A nanobody against the arsenical resistance repressor ArsD

The surface this binder covers on ArsD, the arsenical resistance operon trans-acting repressor from Eubacterium, is made of short helical stretches and the loops beside them. It mixes aromatic and aliphatic side chains with polar and acidic ones. The binder is a nanobody of 124 residues, numbered sequentially along the chain, as is the target. Every structure and effect described here comes from a computer model of the interface, and none is measured.

The target sequence, possibly one domain of the protein, is: MKHKNQITIFAPIGAVKETPEALQIAVTIHALKGAGVNIRLVNFTDSPQDYSENIAVEEVLLRDGPDVFPLTIVDGEVFQKKEYPHYGELLAWSAGVPQVL

The starting nanobody is: QVQLQESGGGLVQAGGSLKLSCTASGLTSSIKLMGWFRQIARKKREFVASIKLSDGSTNYLDSVKGRFIISRDDAKNTLYLQMNSLKPEDTAVYYCAAGHFSILVDYEELYPYWGQGTQVTVSS

Backbone model:
Amino acid sequence: MKHKNQITIFAPIGAVKETPEALQIAVTIHALKGAGVNIRLVNFTDSPQDYSENIAVEEVLLRDGPDVFPLTIVDGEVFQKKEYPHYGELLAWSAGVPQVL
Amino acid sequence: QVQLQESGGGLVQAGGSLKLSCTASGLTSSIKLMGWFRQIARKKREFVASIKLSDGSTNYLDSVKGRFIISRDDAKNTLYLQMNSLKPEDTAVYYCAAGHFSILVDYEELYPYWGQGTQVTVSS
Repeated sequence: MKHKNQITIFAPIGAVKETPEALQIAVTIHALKGAGVNIRLVNFTDSPQDYSENIAVEEVLLRDGPDVFPLTIVDGEVFQKKEYPHYGELLAWSAGVPQVL
Repeated sequence: QVQLQESGGGLVQAGGSLKLSCTASGLTSSIKLMGWFRQIARKKREFVASIKLSDGSTNYLDSVKGRFIISRDDAKNTLYLQMNSLKPEDTAVYYCAAGHFSILVDYEELYPYWGQGTQVTVSS
């Protein structure tokens, strides 16, 4: 089975990498990459351009303000706000079948 | 490295005018937005005005609309804030900020680059 969907998780602006939540999501992403999932986690400090060049991120910021992170985007669509997804959710979304007819 | 330096603050009587300047160095093509924020005492910094570098479009805090004008001199890499009809409530430290978003945003969290601030004091 192919993991066709691309998942990007946008960490909270100002996130500290050593918190339990940050370590947990890093472990989850490592396992998913090992399973062949196209997934990445980005941080504002390391790559602010990843945030500003994503149309879905800009739209959410305009609509809802900055209290939307962590933000999960799957193939350009917002799938989750304010919480990191769990392993099972990310795996399911990566293998999801968006029906385009 | 992006560096921002404000100037032009000072003491002014209510009803008066003041023009703030922010000289910028190290701006890259990835910087798309500049703005002004202000901070009263220990409160969170309040958005004042922003300008999109690509087309000059602007956004203002409602309480300063019609009194304050944000502008930019591209040749001098200088951002301005013309402040007219000043009120004691405008007393604050004013900060210049720059960011990467190409939308007019008013949340300080989205601006990674800041100046040191300039004090504006409006006496009654």

At the outset, the binder touches the target mostly through its CDR3 loop. Its Phe101 lies against the target's Phe44, Tyr51, Ser52, Glu58 and Leu61, with His100 nearby on Pro48. Binder residues Ser102 and Ile103 meet target Glu58, while Tyr107, Leu110 and Pro112 rest on target Pro66, Leu61 and Phe44, respectively. From CDR1, Ser30 reaches target Gln49. Each round mutates the template, the best design so far, and is judged against it.

In round 1, S102G/I103P is predicted to harm binding. In the template, Ser102 hydrogen-bonds to the target's Glu58, and Ile103 lies against Glu58 and Leu62. The variant cannot be placed on the target with confidence. Glycine removes the hydroxyl, while proline shortens the hydrophobic side chain and constrains the backbone. Either could be responsible, since the two change together.

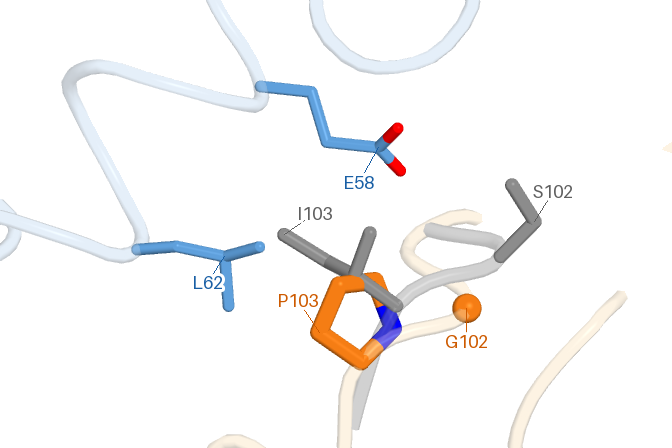
S102G/I103P near target Glu58 and Leu62, with old side chains in gray, new ones in orange and target residues in blue. These views use one predicted model apiece and draw its polar contacts as dashes; some don't hold up in repeat predictions, and the text doesn't count them.

Round 2 tests F101L, and all told this variant is expected to bind more weakly. The ring of Phe101 spans the target from Phe44 and Tyr51 to Leu61, and with leucine the model finds no reliable pose. Leucine is hydrophobic too, so the site probably also needs the size and flat face of the ring.

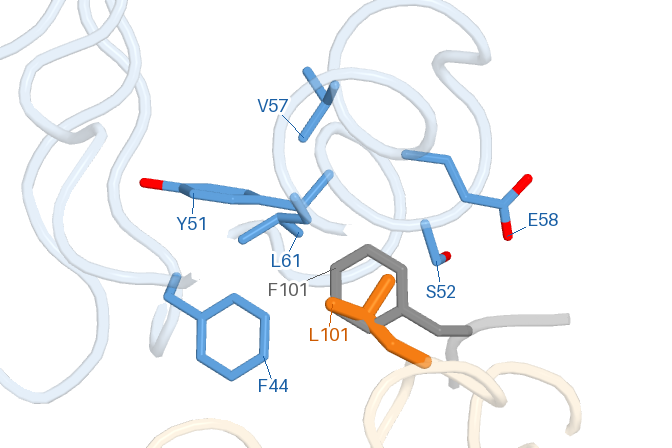
F101L among target Phe44, Tyr51, Ser52, Val57, Glu58 and Leu61.

With P112E, in round 3, the modelled binder holds the target less firmly. Pro112 rests on the target's Phe44, whereas the glutamate variant has no dependable placement. A carboxylate is a poor partner for an aromatic face, and it may also be unwelcome near a surface that is already somewhat acidic.

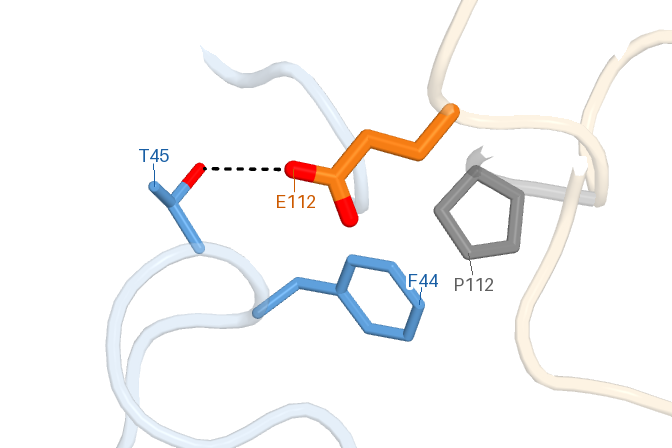
P112E beside target Phe44 and Thr45.

In round 4, L110R is very harmful to predicted binding. Leu110 makes a nonpolar contact with the target's Leu61, and with arginine the position of the binder becomes uncertain. A long, charged side chain is costly to remove from water, and a leucine neighbor likely offers it little in return.

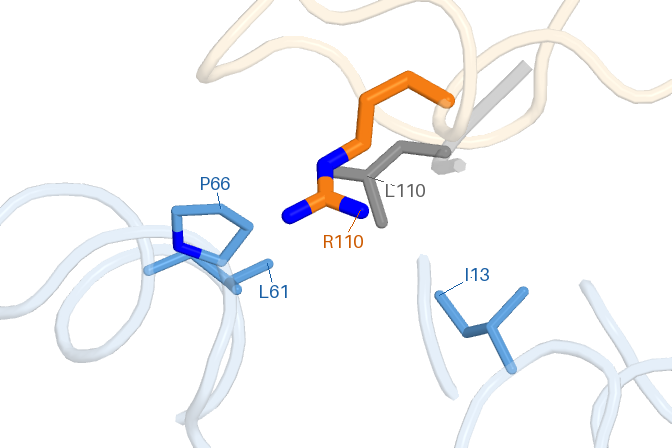
L110R near target Ile13, Leu61 and Pro66.

Round 5 brings H100Q, a variant computed to bind about as well as the template. Glutamine leans on the target's Pro48 as histidine does. Elsewhere, binder Leu104 gains contact with target Leu61, and Tyr107 loses target Gly65. The imidazole ring appears dispensable, but without a gain the mutation is not kept.

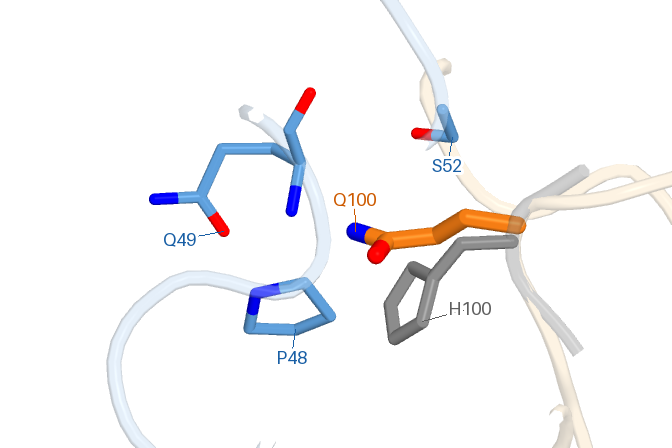
H100Q beside target Pro48, Gln49 and Ser52.

With F101Y, in round 6, the binder is predicted to hold the target far less firmly. The broad packing of Phe101 gives way to a complex the model cannot settle. Tyrosine adds only a hydroxyl, which may find neither room nor a hydrogen-bond partner here. Taken with leucine, this suggests a site that selects for both shape and a nonpolar ring edge.

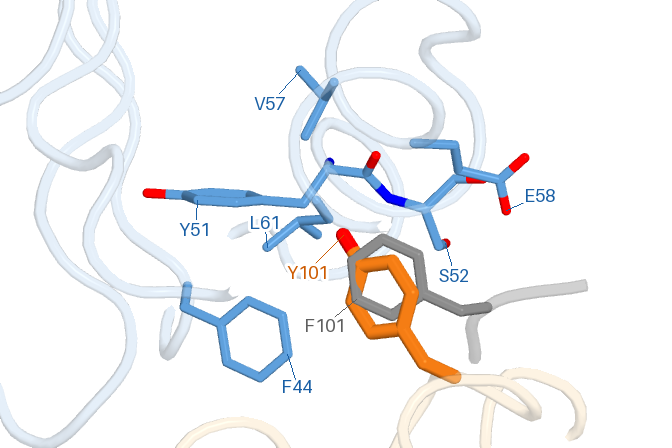
F101Y among target Phe44, Tyr51, Ser52, Val57, Glu58 and Leu61.

In round 7, E109Q is beneficial for predicted binding. Glu109 of CDR3 only grazes the target's Ile13, Phe44 and Pro66. Gln109 settles against Ile13 and Pro66, and binder Leu110 now reaches Ile13 too. The amide keeps the length of glutamate without its charge, which plausibly lets the loop approach these nonpolar residues. This variant becomes the template.

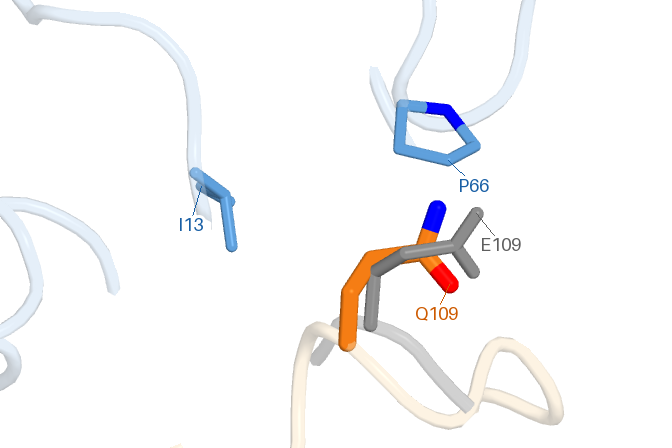
E109Q beside target Ile13 and Pro66.

Round 8 tests S30Q, and the variant is expected to bind essentially no differently. In this template, Ser30 touches and hydrogen-bonds to the target's Gln49, and glutamine does both as well. The longer side chain seems to add nothing, so serine stays.

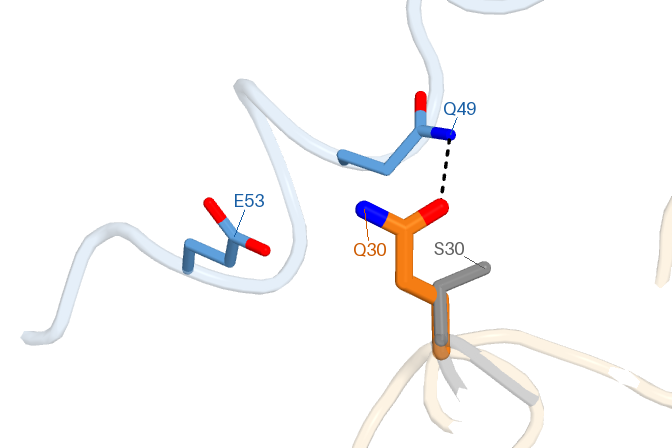
S30Q near target Gln49 and Glu53.

With T28S/E108A, in round 9, the modelled binder holds the target more firmly. Neither position 28 in CDR1 nor position 108 in CDR3 has a stable contact with the target, before or after. Elsewhere, Pro112 gains target Pro48, while Phe101 loses target Phe44 and Leu110 loses target Ile13. These shifts do not explain the gain. A change in loop shape or the removal of negative charge might, but neither mutation can be credited alone. Both enter the template.

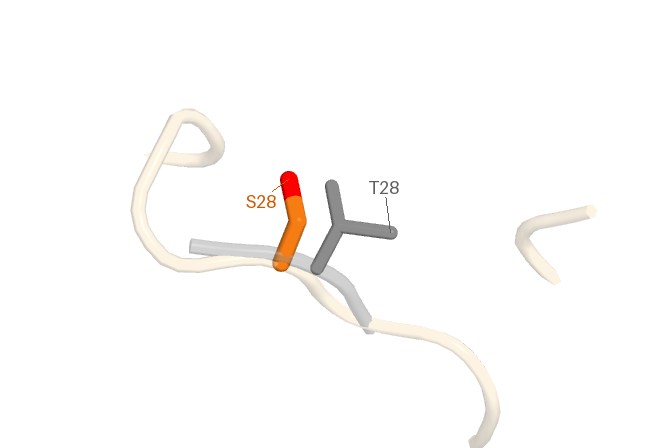
T28S, with no target residue close enough to be drawn.

In round 10, L110N is predicted to do great harm to binding. Leu110 still lies on the target's Leu61, and the asparagine variant lacks a trustworthy pose. Asparagine is close to leucine in size, so the bulk of arginine is unlikely to be the whole story at this position. Both replacements put a polar group into a hydrophobic contact.

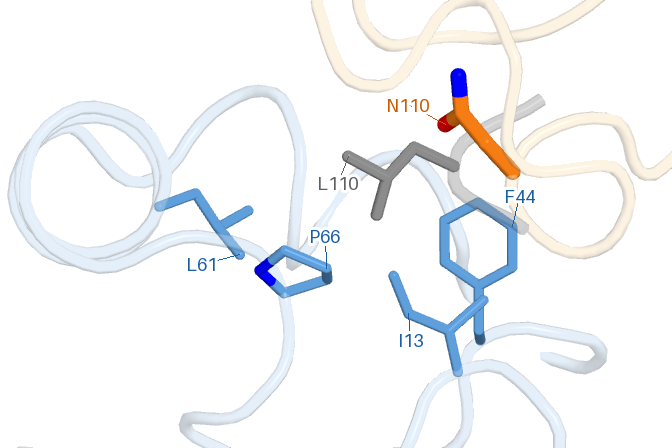
L110N near target Ile13, Phe44, Leu61 and Pro66.

Round 11 introduces Y113M, a variant computed to bind more weakly. Tyr113, at the end of CDR3, just brushes the target's Pro48. Methionine makes no lasting contact, although binder Phe101 regains target Phe44. So light a touch hardly accounts for the loss, and the tyrosine may instead help support the loop.

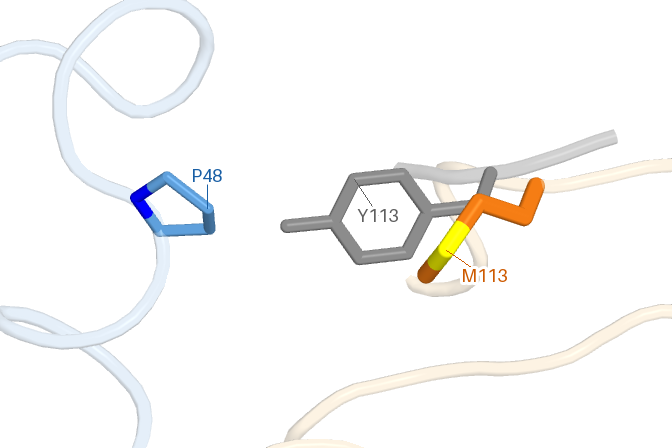
Y113M near target Pro48.

With S30N, in round 12, the binder's predicted hold on the target is less firm. Ser30 now makes only marginal contact with the target's Gln49, and the same is true of asparagine. The contacts offer no explanation, and the neutral result for glutamine in an earlier template argues against a general objection to amides.

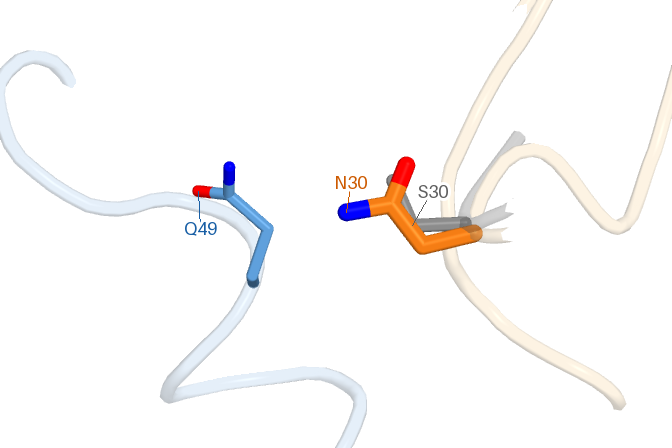
S30N beside target Gln49.

In round 13, F101L/L110N is very harmful to computed binding. The template has Phe101 on the target's Tyr51, Ser52, Glu58 and Leu61, with Leu110 also on Leu61. The variant yields no convincing pose. Each mutation is unfavorable alone, and together they alter the packing on Leu61 from both positions, with no sign of compensation.

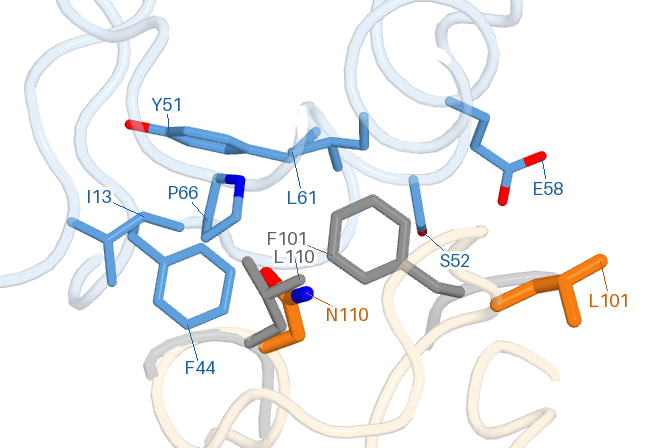
F101L/L110N laid onto the earlier design's pose, near target Ile13, Phe44, Tyr51, Ser52, Glu58, Leu61 and Pro66.

Round 14 tests Y107W, and this variant is expected to bind more weakly. Tyrosine and tryptophan both lie over the target's Gly65 and Pro66, so the contacts do not reveal the cause. Aromatic rings often stack well on proline, but the larger indole may fit this loop less comfortably.

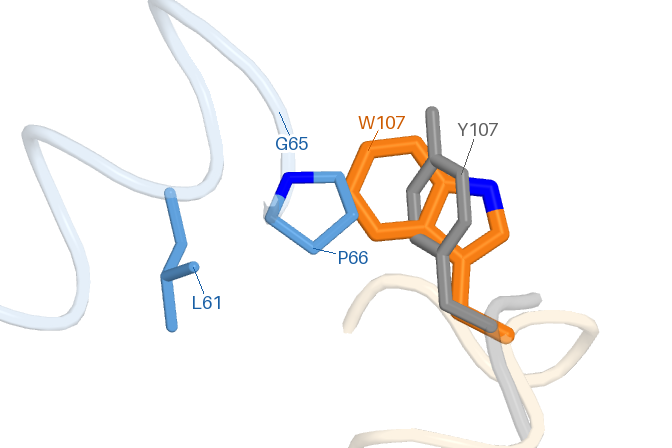
Y107W near target Leu61, Gly65 and Pro66.

With P112R, in round 15, the binder is predicted to hold the target more firmly. Pro112 touches the target's Phe44 and Pro48. Arginine keeps both, adds Thr45 and hydrogen-bonds to the Thr45 backbone. Its long stem can cover nonpolar surface while its tip donates to a backbone carbonyl, something neither proline nor glutamate can do, and this probably underlies the gain. Meanwhile, Ser102 loses its hydrogen bonds to target Glu58, and Leu104 replaces Leu110 on target Leu61. Arg112 joins the template.

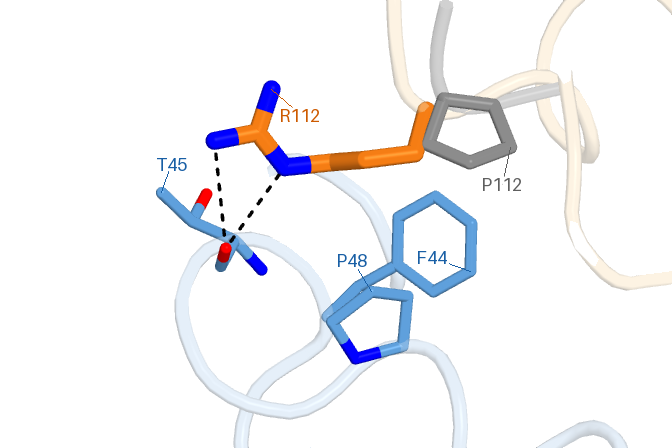
P112R beside target Phe44, Thr45 and Pro48.

In round 16, Y107M/R112V is predicted to be very harmful. Methionine keeps the contact of Tyr107 with the target's Pro66. Valine retains only target Phe44, giving up Pro48, Thr45 and the backbone hydrogen bond, while Phe101 regains Phe44. The short reach of valine is a plausible cause, but the loss of the ring at 107 may contribute too.

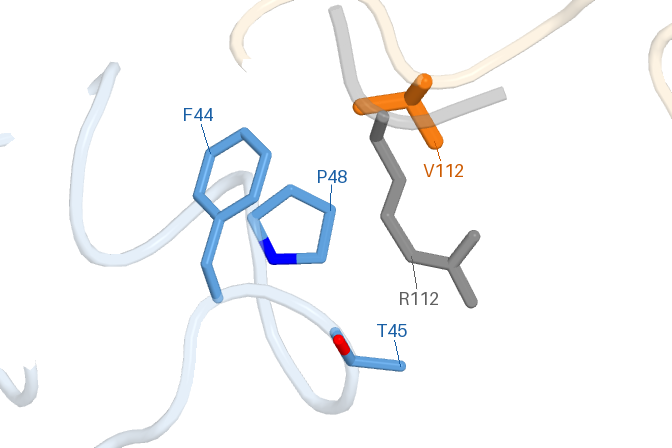
R112V beside target Phe44, Thr45 and Pro48.

Round 17 pairs S30G/H100F, and all told the variant is computed to bind much as the template does. Glycine, like serine, only skims the target's Gln49. Phenylalanine covers target Pro48 and Gln49 as histidine does, and Phe101 picks up target Phe44. Both positions appear to tolerate these changes, though opposing effects could cancel. The template is unchanged.

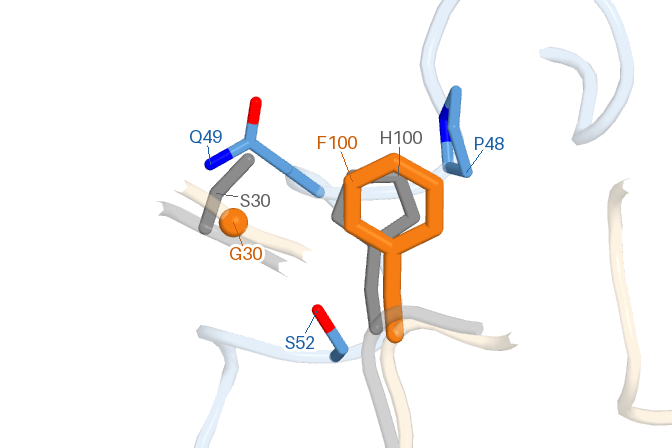
S30G/H100F near target Pro48, Gln49 and Ser52.

The best design is therefore the one from round 15, carrying T28S/E108A/E109Q/P112R. Its predicted binding is far better than that of the starting nanobody, although confidence in the modelled interface is only moderate.

Its sequence is: QVQLQESGGGLVQAGGSLKLSCTASGLSSSIKLMGWFRQIARKKREFVASIKLSDGSTNYLDSVKGRFIISRDDAKNTLYLQMNSLKPEDTAVYYCAAGHFSILVDYAQLYRYWGQGTQVTVSS

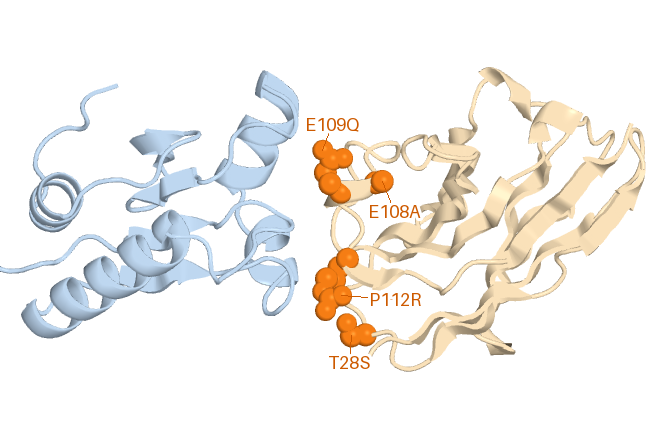
The final complex, with the target in pale blue, the binder in pale orange and side chains that differ from the start as orange spheres.

Against this target, the predictions favor an interface carried by CDR3. Binder position 101 is best served by phenylalanine, lying across the target's Tyr51, Ser52, Glu58 and Leu61, with hydrophobic Ile103 and Leu104 alongside on target Leu62 and Leu61. Over target Pro66, they favor tyrosine at 107 and neutral glutamine at 109. At 112 they favor arginine, long enough to cover target Phe44 and Pro48 and bond to the Thr45 backbone. Position 100 is more permissive, and Ser28 and Ala108 are supported only as a pair.

The predictions disfavor leucine or tyrosine at 101, the glycine and proline pair at 102 and 103, tryptophan at 107, and glutamate at 109 or 112. They also argue against polar or charged replacements for Leu110, though these are tested only while it still touches the target's Leu61. Even at the margins, methionine at 113 and asparagine at 30 are expected to weaken binding.